An aspartate in a short loop between two helices, flanked by a phenylalanine and a serine, marked the middle of the site considered here. The target was a carph-isopro domain-containing protein from an unclassified Methylobacterium, or possibly one domain of it, and the binder was an antibody Fv.

Target: MSKVKGIIDRFDSAYEVARALNLRNTTQVAQMIKRDSIPAWHWVRLVEAGKERGIVITFEELARMHARPTLTTARPIQLAH

Starting design: VH: QVQLQQSDAELVKPGASVKISCKASGYTYAYPYIHWVKQKPEQGLEWIGYINLSTGITKYNEKFKGKATLTADKSSSTAYMQLNSLTSEDSAVYFCKMQPEEYWGQGTTLTVSS VL: DIVMTQSQKFMSTSLGNRVSVTCKASQNIGEDVAWFQQKPGQSPKTLIYSADLRESGVPDRFTGSGSGTDFTLTINNVQSEDLAEYFCQQSYNGPKTFGGGTKLEIK

Folding the sequences together gives this model.
């Protein structure tokens, strides 16, 4: 299970998340789930959108999700806009 | 492991109300959604709505507003769906489903018979 | 409401074959499609979410694909336990809606 999916699914829908993050469509949300990564420039908006909805998301939680599981493997950098 | 245990089958008369329960256990996320789905063999699956088990926030499919009322008891981790003014069209199997942890209840058969 | 159409109500195949179940959305829904399996007399089971991601415990012979309006669930090496009805569901916007289902029969 994607850790990012666990965050996204706390919201009503991927559409709601896309709106909260000012994304053009939910494809970018799906890519975050697939890559298991939320770009850091979205974190503040995501936490605030959660707060507005009674959803708890913390910066510590986001940071730990993006920490590498080991030092032995580096995944290719995937930058999508 | 997540488990959703639904209440037993119901046989009721037209015009009555019924309350179906869905007790959740073994989930790890503190704010799960419980979705309700209606299934009739010839009409397929219909999404009724959801309730957040911790906050009580609900959302309804407009088709089921007035028919269904979703409530929750956080202390017992139990979601409830009340169906009002029952007719034969309400005869179906009703499922609860958890999100984000994707588990389904076993279903509750409702038979509305005159 | 967004309409999800599964044009094949029934499909028949043999053990070991490859079969594809299709689903078409009435508008672009990105990748916001899930696929469910319902065996006779059982509750549905989530197979695929976000168009192509398998749920935990789902065999890798189940694969999802597609984006926009056209989505496919592919079952490779069909097994006898795959006798079931398969539904797609959108969660993009409005009330969540399901396809009409595709019953897979195994000869």
């Amino acid at each position: 299970m994607s850790k990012v999916k666990g965050i996204i699914d706390r919201f009503d829908s991927a559409y709601e998340v896309a709106r909260a993050l000012n994304l053009r469509n939910t494809t970018q949300v799906a890519q975050m789930i697939k890559r298991d990564s939320i770009p850091a420039w979205h974190w503040v908006r995501l936490v605030e959108a959660g707060k507005e909805r009674g959803i708890v998301i913390t910066f510590e939680e986001l940071a730990r999700m993006h920490a590498r599981p080991t030092l032995t493997t580096a995944r290719p950098i995937q930058l999508a806009h | 492991q997540v488990q959703l245990q639904q209440s037993d089958a119901e046989l009721v008369k037209p015009g009555a109300s019924v309350k179906i329960s869905c007790k959740a256990s073994g989930y790890t996320y503190a704010y799960p959604y419980i979705h309700w789905v209606k299934q009739k063999p010839e009409q397929g699956l219909e999404w009724i709505g959801y309730i957040n088990l911790s906050t009580g926030i609900t959302k309804y499919n407009e088709k089921f507003k007035g028919k269904a009322t979703l409530t929750a008891d956080k202390s017992s981790s139990t979601a409830y769906m009340q169906l009002n003014s029952l007719t034969s069209e309400d005869s179906a199997v009703y499922f609860c489903k958890m999100q984000p942890e994707e588990y389904w209840g076993q279903g509750t058969t409702l038979t509305v018979s005159s | 409401d967004i309409v999800m159409t599964q044009s094949q109500k029934f499909m028949s195949t043999s053990l070991g074959n490859r079969v594809s179940v299709t689903c078409k959305a009435s508008q672009n829904i990105g990748e916001d499609v899930a696929w469910f399996q319902q065996k006779p007399g059982q509750s549905p089971k989530t197979l695929i979410y976000s168009a192509d991601l398998r749920e935990s415990g789902v065999p890798d012979r189940f694969t999802g694909s597609g984006s926009g309006t056209d989505f496919t669930l592919t079952i490779n090496n069909v097994q006898s336990e795959d006798l079931a009805e398969y539904f797609c569901q959108q969660s993009y916007n409005g009330p969540k809606t399901f396809g009409g289902g595709t019953k897979l029969e195994i000869k």

All structures were predicted, and every verdict on binding was computed from their interfaces rather than measured. Numbering runs sequentially along each chain, not by an antibody scheme. Each trial mutated the template, meaning the best design so far. The first template was the starting design, which the model could not place reliably on the target.

For binding to the target, heavy-chain Tyr33Trp was predicted to be beneficial. The new CDR-H1 tryptophan rested against target Arg10 and hydrogen-bonded to its backbone. An indole offers both a broad face and an NH donor, which may have helped settle the pose. This design became the template.

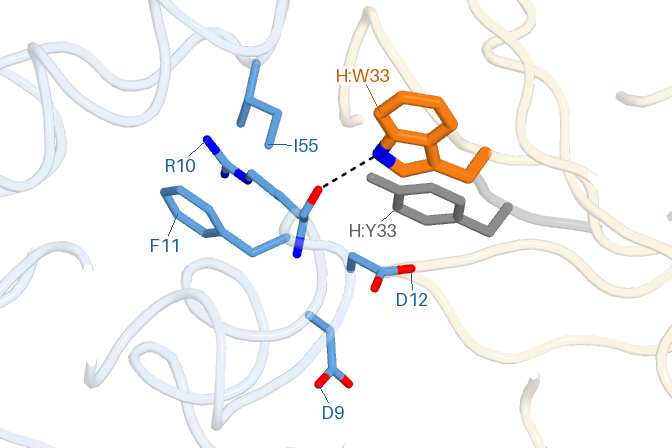
Heavy-chain Tyr33Trp is shown near target Arg10, Phe11 and Asp12, with the old side chain gray, the new one orange and target residues blue. These views use one predicted model apiece and draw its polar contacts as dashes; the text goes by what most predictions agree on, which may be fewer bonds.

Light-chain Tyr92Glu appeared detrimental to predicted binding and was dropped. The CDR-L3 tyrosine had lain against target Tyr15 and Thr26, with its backbone hydrogen-bonded to Ser13. With glutamate, no reliable pose emerged, suggesting that this early interface depended on the ring.

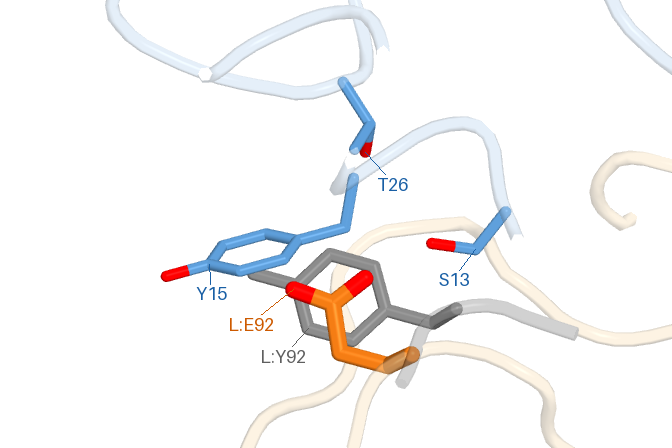
Light-chain Tyr92Glu is shown with target Ser13, Tyr15 and Thr26.

Against the target, the form with heavy-chain Ala30Gly/Gln99Arg and light-chain Glu31Tyr/Glu55Tyr was predicted to perform better than the template, and replaced it. In CDR-H3, heavy-chain Arg99 turned simple packing on target Asp9 into a salt bridge, despite nearby Lys5. Light-chain Tyr31 gave up a hydrogen bond to target Thr27 but extended its packing from Thr27 and Ala30 to Lys34. Light-chain Tyr55 reached target Met1, while heavy-chain Gly30 only grazed Arg10. Charge pairing and added aromatic surface were both plausible contributors.

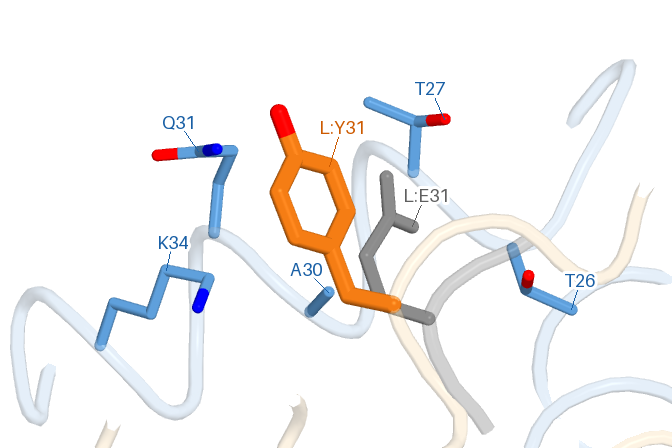
Light-chain Glu31Tyr is shown with target Thr27, Ala30 and Lys34.

What was modeled next was heavy-chain Tyr31Trp, and it appeared to impair binding. Tyrosine had touched both Arg10 and Val56 of the target, whereas tryptophan kept only Val56. The larger ring apparently fitted less well between them, so tyrosine stayed.

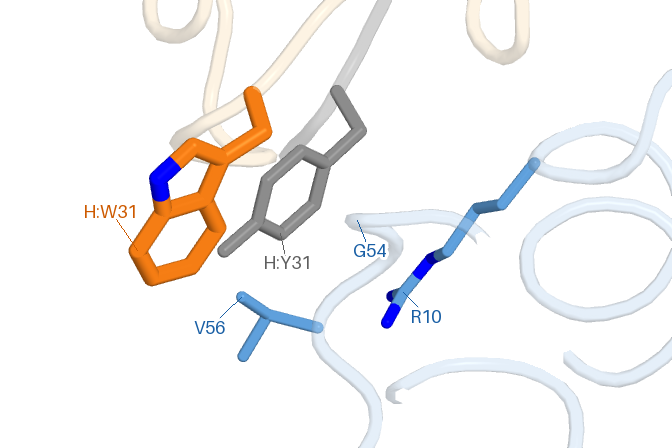
Heavy-chain Tyr31Trp is shown with target Arg10, Gly54 and Val56.

With heavy-chain Tyr31Asn and light-chain Tyr55Ile/Asn93Phe/Lys96Asn in place, the binder was predicted to underperform the template. Heavy-chain Asn31 traded packing on target Arg10 and Val56 for a hydrogen bond to the Gly54 backbone. Light-chain Ile55 lost target Met1, and light-chain Asn96 lost the bond to the Asp12 backbone, while light-chain Phe93 simply preserved contact with Tyr15. The salt bridge from heavy-chain Lys59 to target Asp12 also disappeared. These losses probably outweighed the extra contacts of heavy-chain Trp33, and the set was discarded.

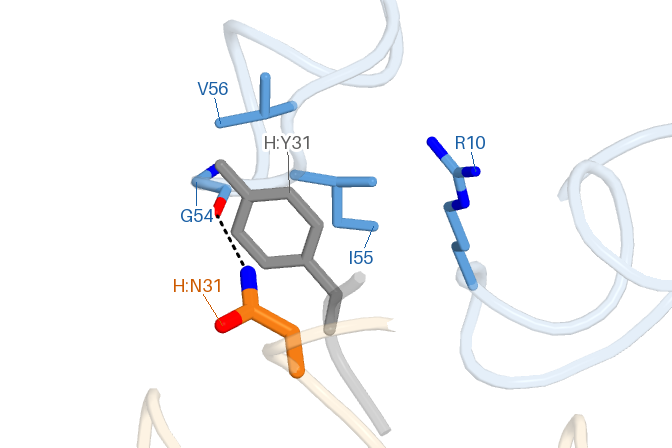
Heavy-chain Tyr31Asn is shown with target Arg10, Gly54 and Val56.

For binding to the target, heavy-chain Thr55Asn with light-chain Asp52Gln/Ser91Tyr/Tyr92Ser was computed to be harmful. Neutral light-chain Gln52 lost the salt bridge to target Lys34. Light-chain Ser92 lacked the old ring's packing on target Tyr15 and Thr26, and the tyrosine next door scarcely reached Ser13, so moving the aromatic along CDR-L3 did not reproduce its contacts. Heavy-chain residue 55 remained peripheral. The template stood.

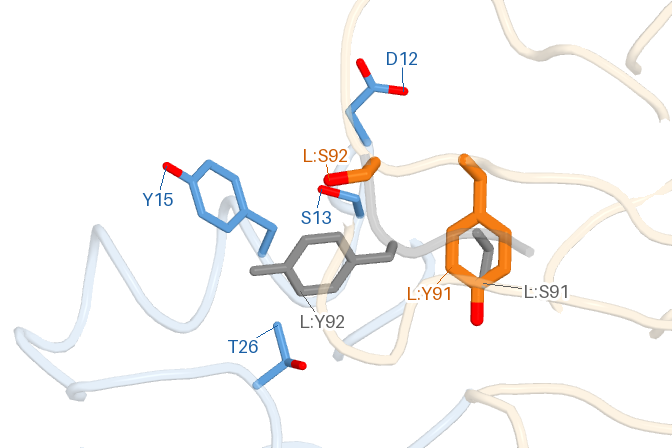
Light-chain Ser91Tyr/Tyr92Ser is shown with target Ser13, Tyr15 and Thr26.

Heavy-chain Trp33Tyr/Arg99Lys/Pro100Ser with light-chain Tyr31Phe appeared strongly detrimental to predicted binding and was rejected. Heavy-chain Tyr33 lay against target Arg10, Phe11 and Asp12 but lacked tryptophan's bonds to the Asp9 and Arg10 backbone. Heavy-chain Lys99 kept the positive charge yet formed no salt bridge with target Asp9, perhaps because that geometry needed arginine's forked tip. Heavy-chain Ser100 lost target Met1 and Gly6, and light-chain Phe31 lost Ala30 and Lys34. No single mutation could be blamed.

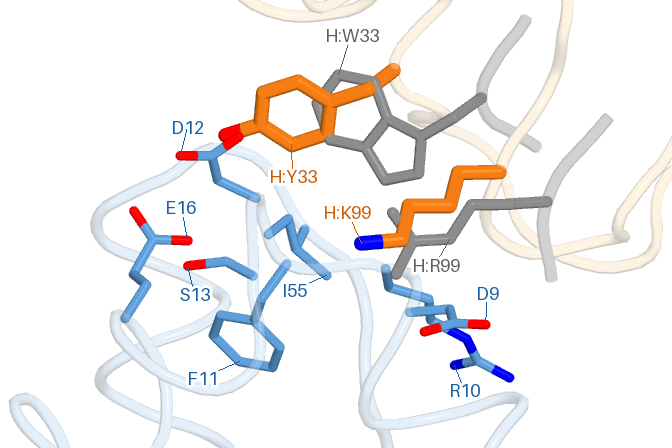
Heavy-chain Trp33Tyr/Arg99Lys is shown with target Asp9, Arg10, Phe11 and Asp12.

Against the target, the form with heavy-chain Glu102Met and light-chain Tyr49Phe performed far worse than the template in the prediction and was set aside. The glutamate had formed a salt bridge with target Lys5, although close to Asp9. The framework tyrosine had packed against target Met1 and Lys5 and hydrogen-bonded to the Ser2 backbone. Removing the charge and the hydroxyl together left no dependable pose, possibly by releasing the target's N-terminus.

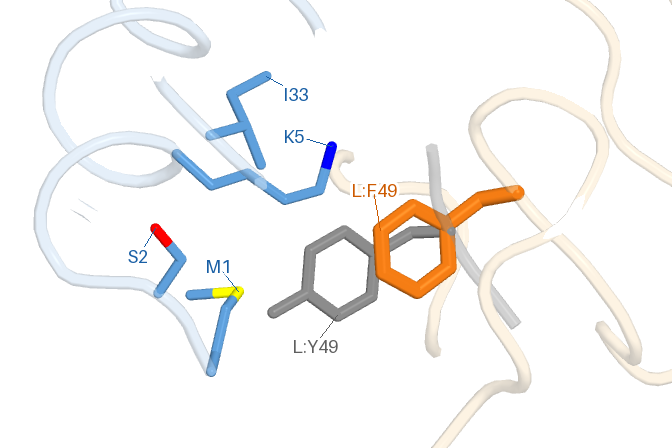
Light-chain Tyr49Phe is shown with target Met1, Ser2 and Lys5.

What was modeled in this case was heavy-chain Trp33Tyr/Pro100Ala with light-chain Tyr92Glu, and it appeared to enhance binding. Heavy-chain Tyr33 left target Arg10 to sit against Phe11, Asp12 and Ile55, and hydrogen-bonded to Glu16. Heavy-chain Ala100, which has the backbone NH that proline lacks, made a main-chain hydrogen bond with target Asp9. Light-chain Glu92 bonded to the backbone of target Ala14 and Tyr15, despite the nearby charge of Asp9, and CDR-H2 engaged Arg53. All three mutations entered the template. Two had featured in earlier setbacks, so their value seemed to depend on context, perhaps on the new CDR-H3 backbone bond.

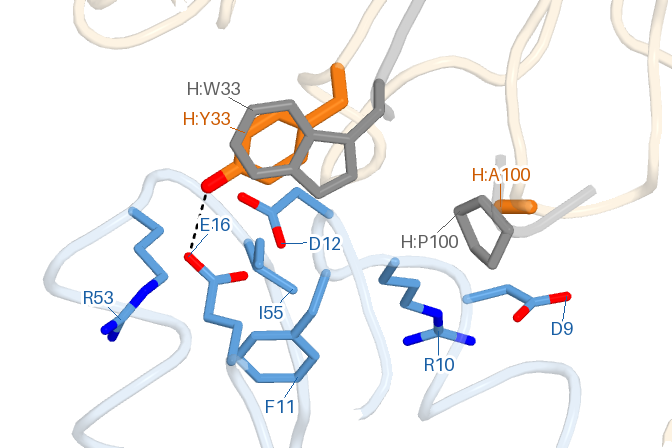
Heavy-chain Trp33Tyr/Pro100Ala is shown with target Asp9, Phe11, Asp12, Glu16 and Ile55, the old binder laid onto the new pose.

With heavy-chain Tyr33Phe and light-chain Tyr31Lys in place, the binder was predicted to fall far short of the template, which was retained. Phenylalanine kept the packing on target Phe11, Asp12 and Ile55 but had no hydroxyl for Glu16. The light-chain lysine lost the ring's packing on target Thr27 and Lys34, and brought a positive charge to a spot beside that target lysine. Either change could have been costly.

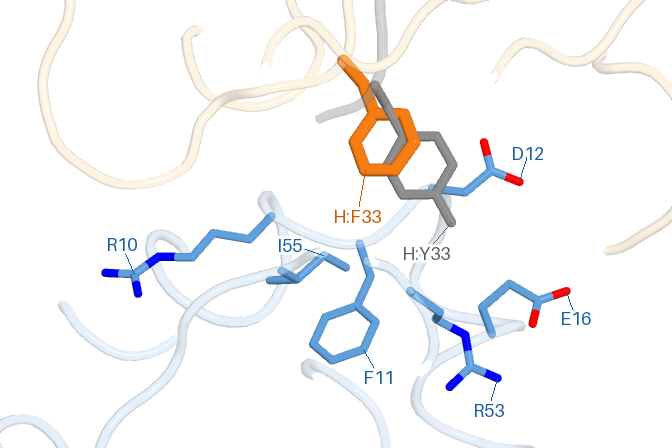
Heavy-chain Tyr33Phe is shown with target Phe11, Asp12, Glu16 and Ile55.

For binding to the target, heavy-chain Tyr33Arg with light-chain Tyr55Ser was predicted to be very harmful. The arginine bonded to the backbone of target Arg10 and Phe11 but gave up Glu16, Asp12 and Ile55, while the small serine only brushed Met1. A restored salt bridge between heavy-chain Lys59 and target Asp12 apparently could not make up for two lost rings. Neither mutation was kept.

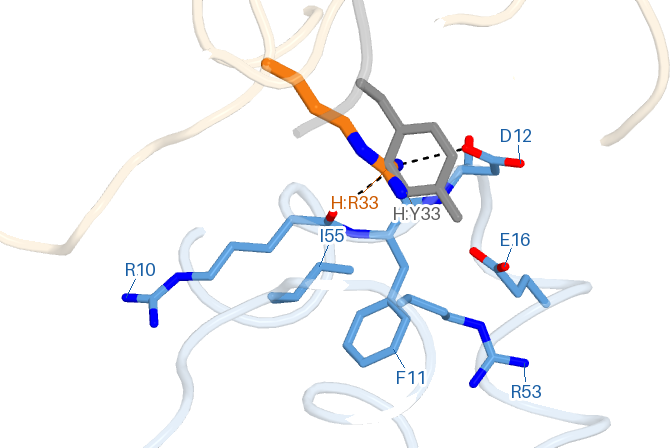
Heavy-chain Tyr33Arg is shown with target Arg10, Phe11 and Glu16.

Heavy-chain Tyr29Gln/Tyr33Phe with light-chain Ser91Val/Asn93His appeared severely detrimental to modeled binding and was discarded. Heavy-chain Gln29 lost contact with target Val56, and heavy-chain Phe33 again packed without bonding to Glu16. The two light-chain positions had made only glancing contacts. The repeated result with phenylalanine pointed toward the tyrosine hydroxyl, although that change was never tested alone.

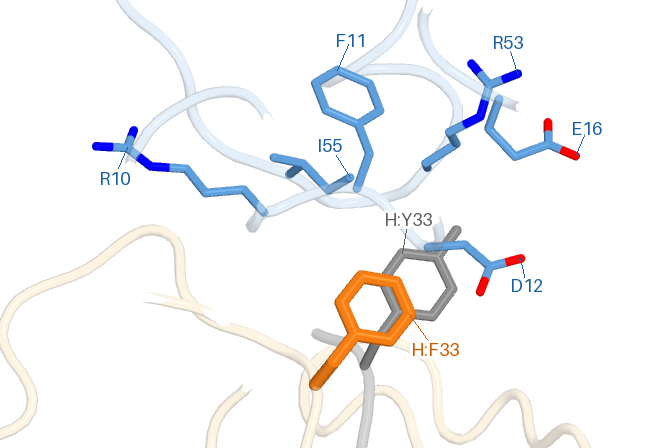
Heavy-chain Tyr33Phe is shown with target Arg10, Phe11, Glu16 and Ile55.

Against the target, the heavy-chain Tyr31Gly/Asn52Leu/Ser54Asn/Thr55Ser form was computed to perform far worse than the template. Glycine removed the packing on target Arg10, leucine could not repeat asparagine's hydrogen bond to the Arg53 backbone, and the other two positions lost touch with the target. The pose shifted, and heavy-chain Tyr50 lost its bond to target Asp12. CDR-H1 and CDR-H2 thus seemed to help orient the antibody, and both were left as before.

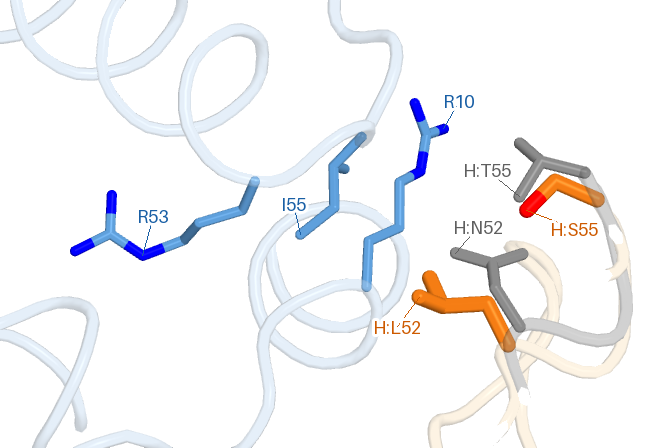
Heavy-chain Asn52Leu/Thr55Ser is shown with target Arg10, Arg53 and Ile55, the old binder laid onto the new pose.

What was modeled here was heavy-chain Gly30Asp with light-chain Ser50Trp, and it appeared to impair binding greatly. The aspartate's backbone bonded to target Arg10, where glycine had made only light contacts. The tryptophan packed against target Ala14, Ala30 and Ile33, but serine's backbone bond to Lys34 was gone, and neighboring light-chain Tyr49 lost Met1 and Ile33. The added bulk may have displaced better contacts than it supplied. The template was unchanged.

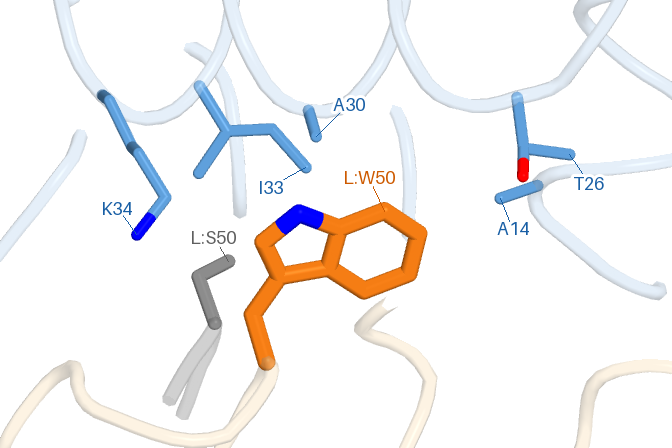
Light-chain Ser50Trp is shown with target Ala14, Ala30, Ile33 and Lys34.

With heavy-chain Arg99Ser in place, the binder was predicted to underperform the template. Arginine had paired with target Asp9 and hydrogen-bonded to the backbone of Phe11 and Asp12. Serine kept the Phe11 bond and some packing on Asp12, but lost Asp9. This isolated mutation suggested that arginine's reach and charge were worth its proximity to target Lys5, and arginine stayed.

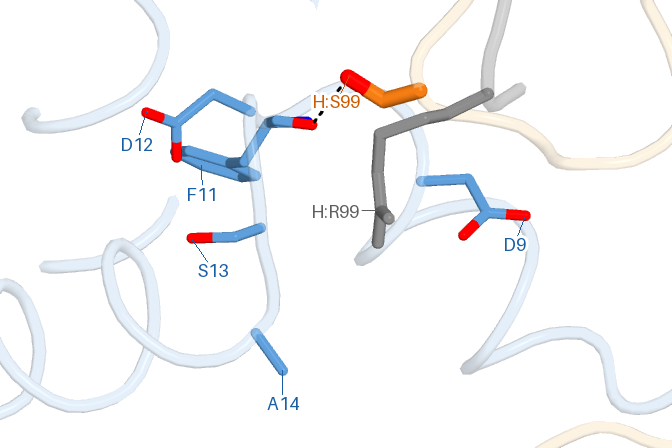
Heavy-chain Arg99Ser is shown with target Asp9, Phe11 and Asp12.

For binding to the target, heavy-chain Leu53Ile/Glu102Ser was predicted to be beneficial, and it was carried forward. By this stage the glutamate no longer paired with target Lys5 and merely sat near Asp9, so a neutral serine probably relieved repulsion. Neither new side chain made steady target contact, leaving isoleucine's role unexplained. Elsewhere, heavy-chain Tyr29 and Tyr31 gained main-chain hydrogen bonds with target Val56 and Gly54, respectively, and the former took over the packing on Arg10.

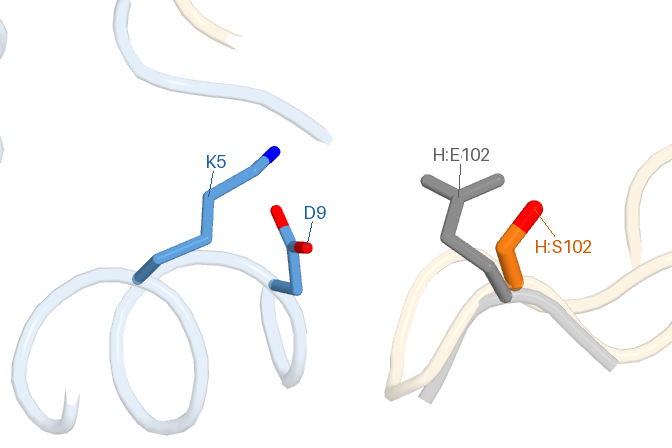
Heavy-chain Glu102Ser is shown with target Lys5 and Asp9.

Heavy-chain Tyr33Trp with light-chain Ser50Tyr/Tyr55Lys/Ser91Thr appeared highly detrimental to predicted binding and was not adopted. Tryptophan bonded to the target Arg10 backbone again but lost Glu16, Asp12 and Ile55. Light-chain Tyr50 exchanged the bond to target Lys34 for packing on Lys5 and Ile33, and the other two light-chain positions lost contact. The pose shifted, and both recent CDR-H1 main-chain bonds broke. Tryptophan may no longer have suited the matured interface, though its companions could equally have been responsible.

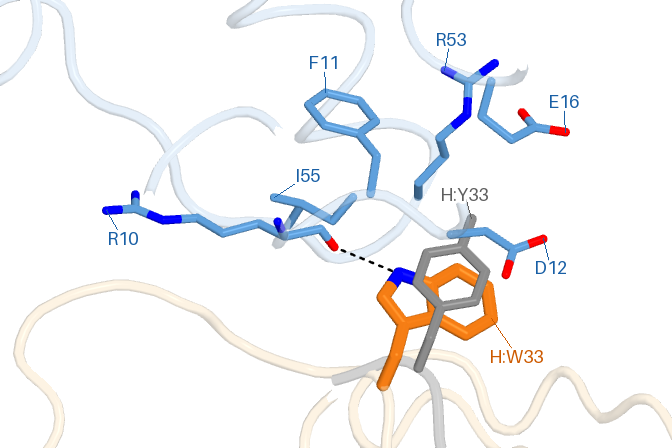
Heavy-chain Tyr33Trp is shown with target Arg10, Phe11, Glu16 and Ile55.

The best design overall was therefore the template that acquired heavy-chain Leu53Ile/Glu102Ser. Its predicted binding was far better than the starting design's, and its interface was modeled with confidence.

Final design: VH: QVQLQQSDAELVKPGASVKISCKASGYTYGYPYIHWVKQKPEQGLEWIGYINISTGITKYNEKFKGKATLTADKSSSTAYMQLNSLTSEDSAVYFCKMRAESYWGQGTTLTVSS VL: DIVMTQSQKFMSTSLGNRVSVTCKASQNIGYDVAWFQQKPGQSPKTLIYSADLRYSGVPDRFTGSGSGTDFTLTINNVQSEDLAEYFCQQSENGPKTFGGGTKLEIK

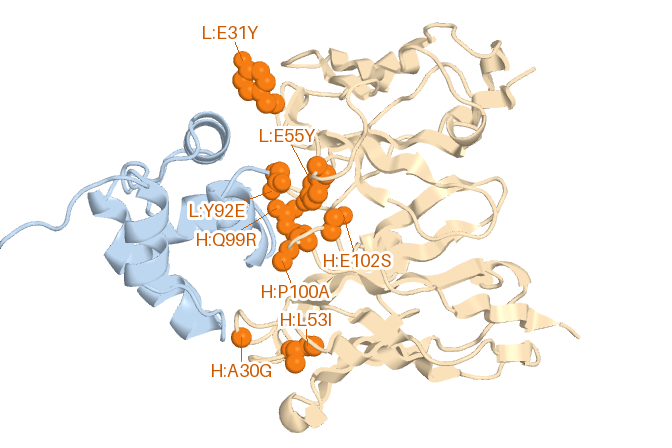
The whole final complex is shown with the target pale blue, the binder pale orange and side chains that differ from the start as orange spheres.

The predictions favored a binder centered on the target stretch from Asp9 to Glu16. There they preferred a long cationic arginine at heavy-chain 99 for Asp9, and alanine at heavy-chain 100, with its backbone free to hydrogen-bond. Tyrosine at heavy-chain 33 both covered target Phe11 and Ile55 and reached Glu16. Heavy-chain Tyr50 and light-chain Lys96 held target Asp12. Light-chain Glu92, helpful only in a combination, bonded to the backbone of target Ala14 and Tyr15 and finally paired with Lys5.

At the edges, the favored design used heavy-chain Tyr29, Tyr31, Asn52 and Thr55 along target Arg53 to Val56, and light-chain Tyr49 and Tyr55 at the target's N-terminus. Light-chain Tyr31, a small Ser50 and an acidic Asp52 surrounded target Lys34. The predictions leaned against an unpaired acid at heavy-chain 102, bulky rings at light-chain 50, tryptophan at heavy-chain 31 and the loss of hydrogen-bonding tyrosine hydroxyls. Most of these preferences were inferred from grouped mutations, and some changed as the surrounding interface changed.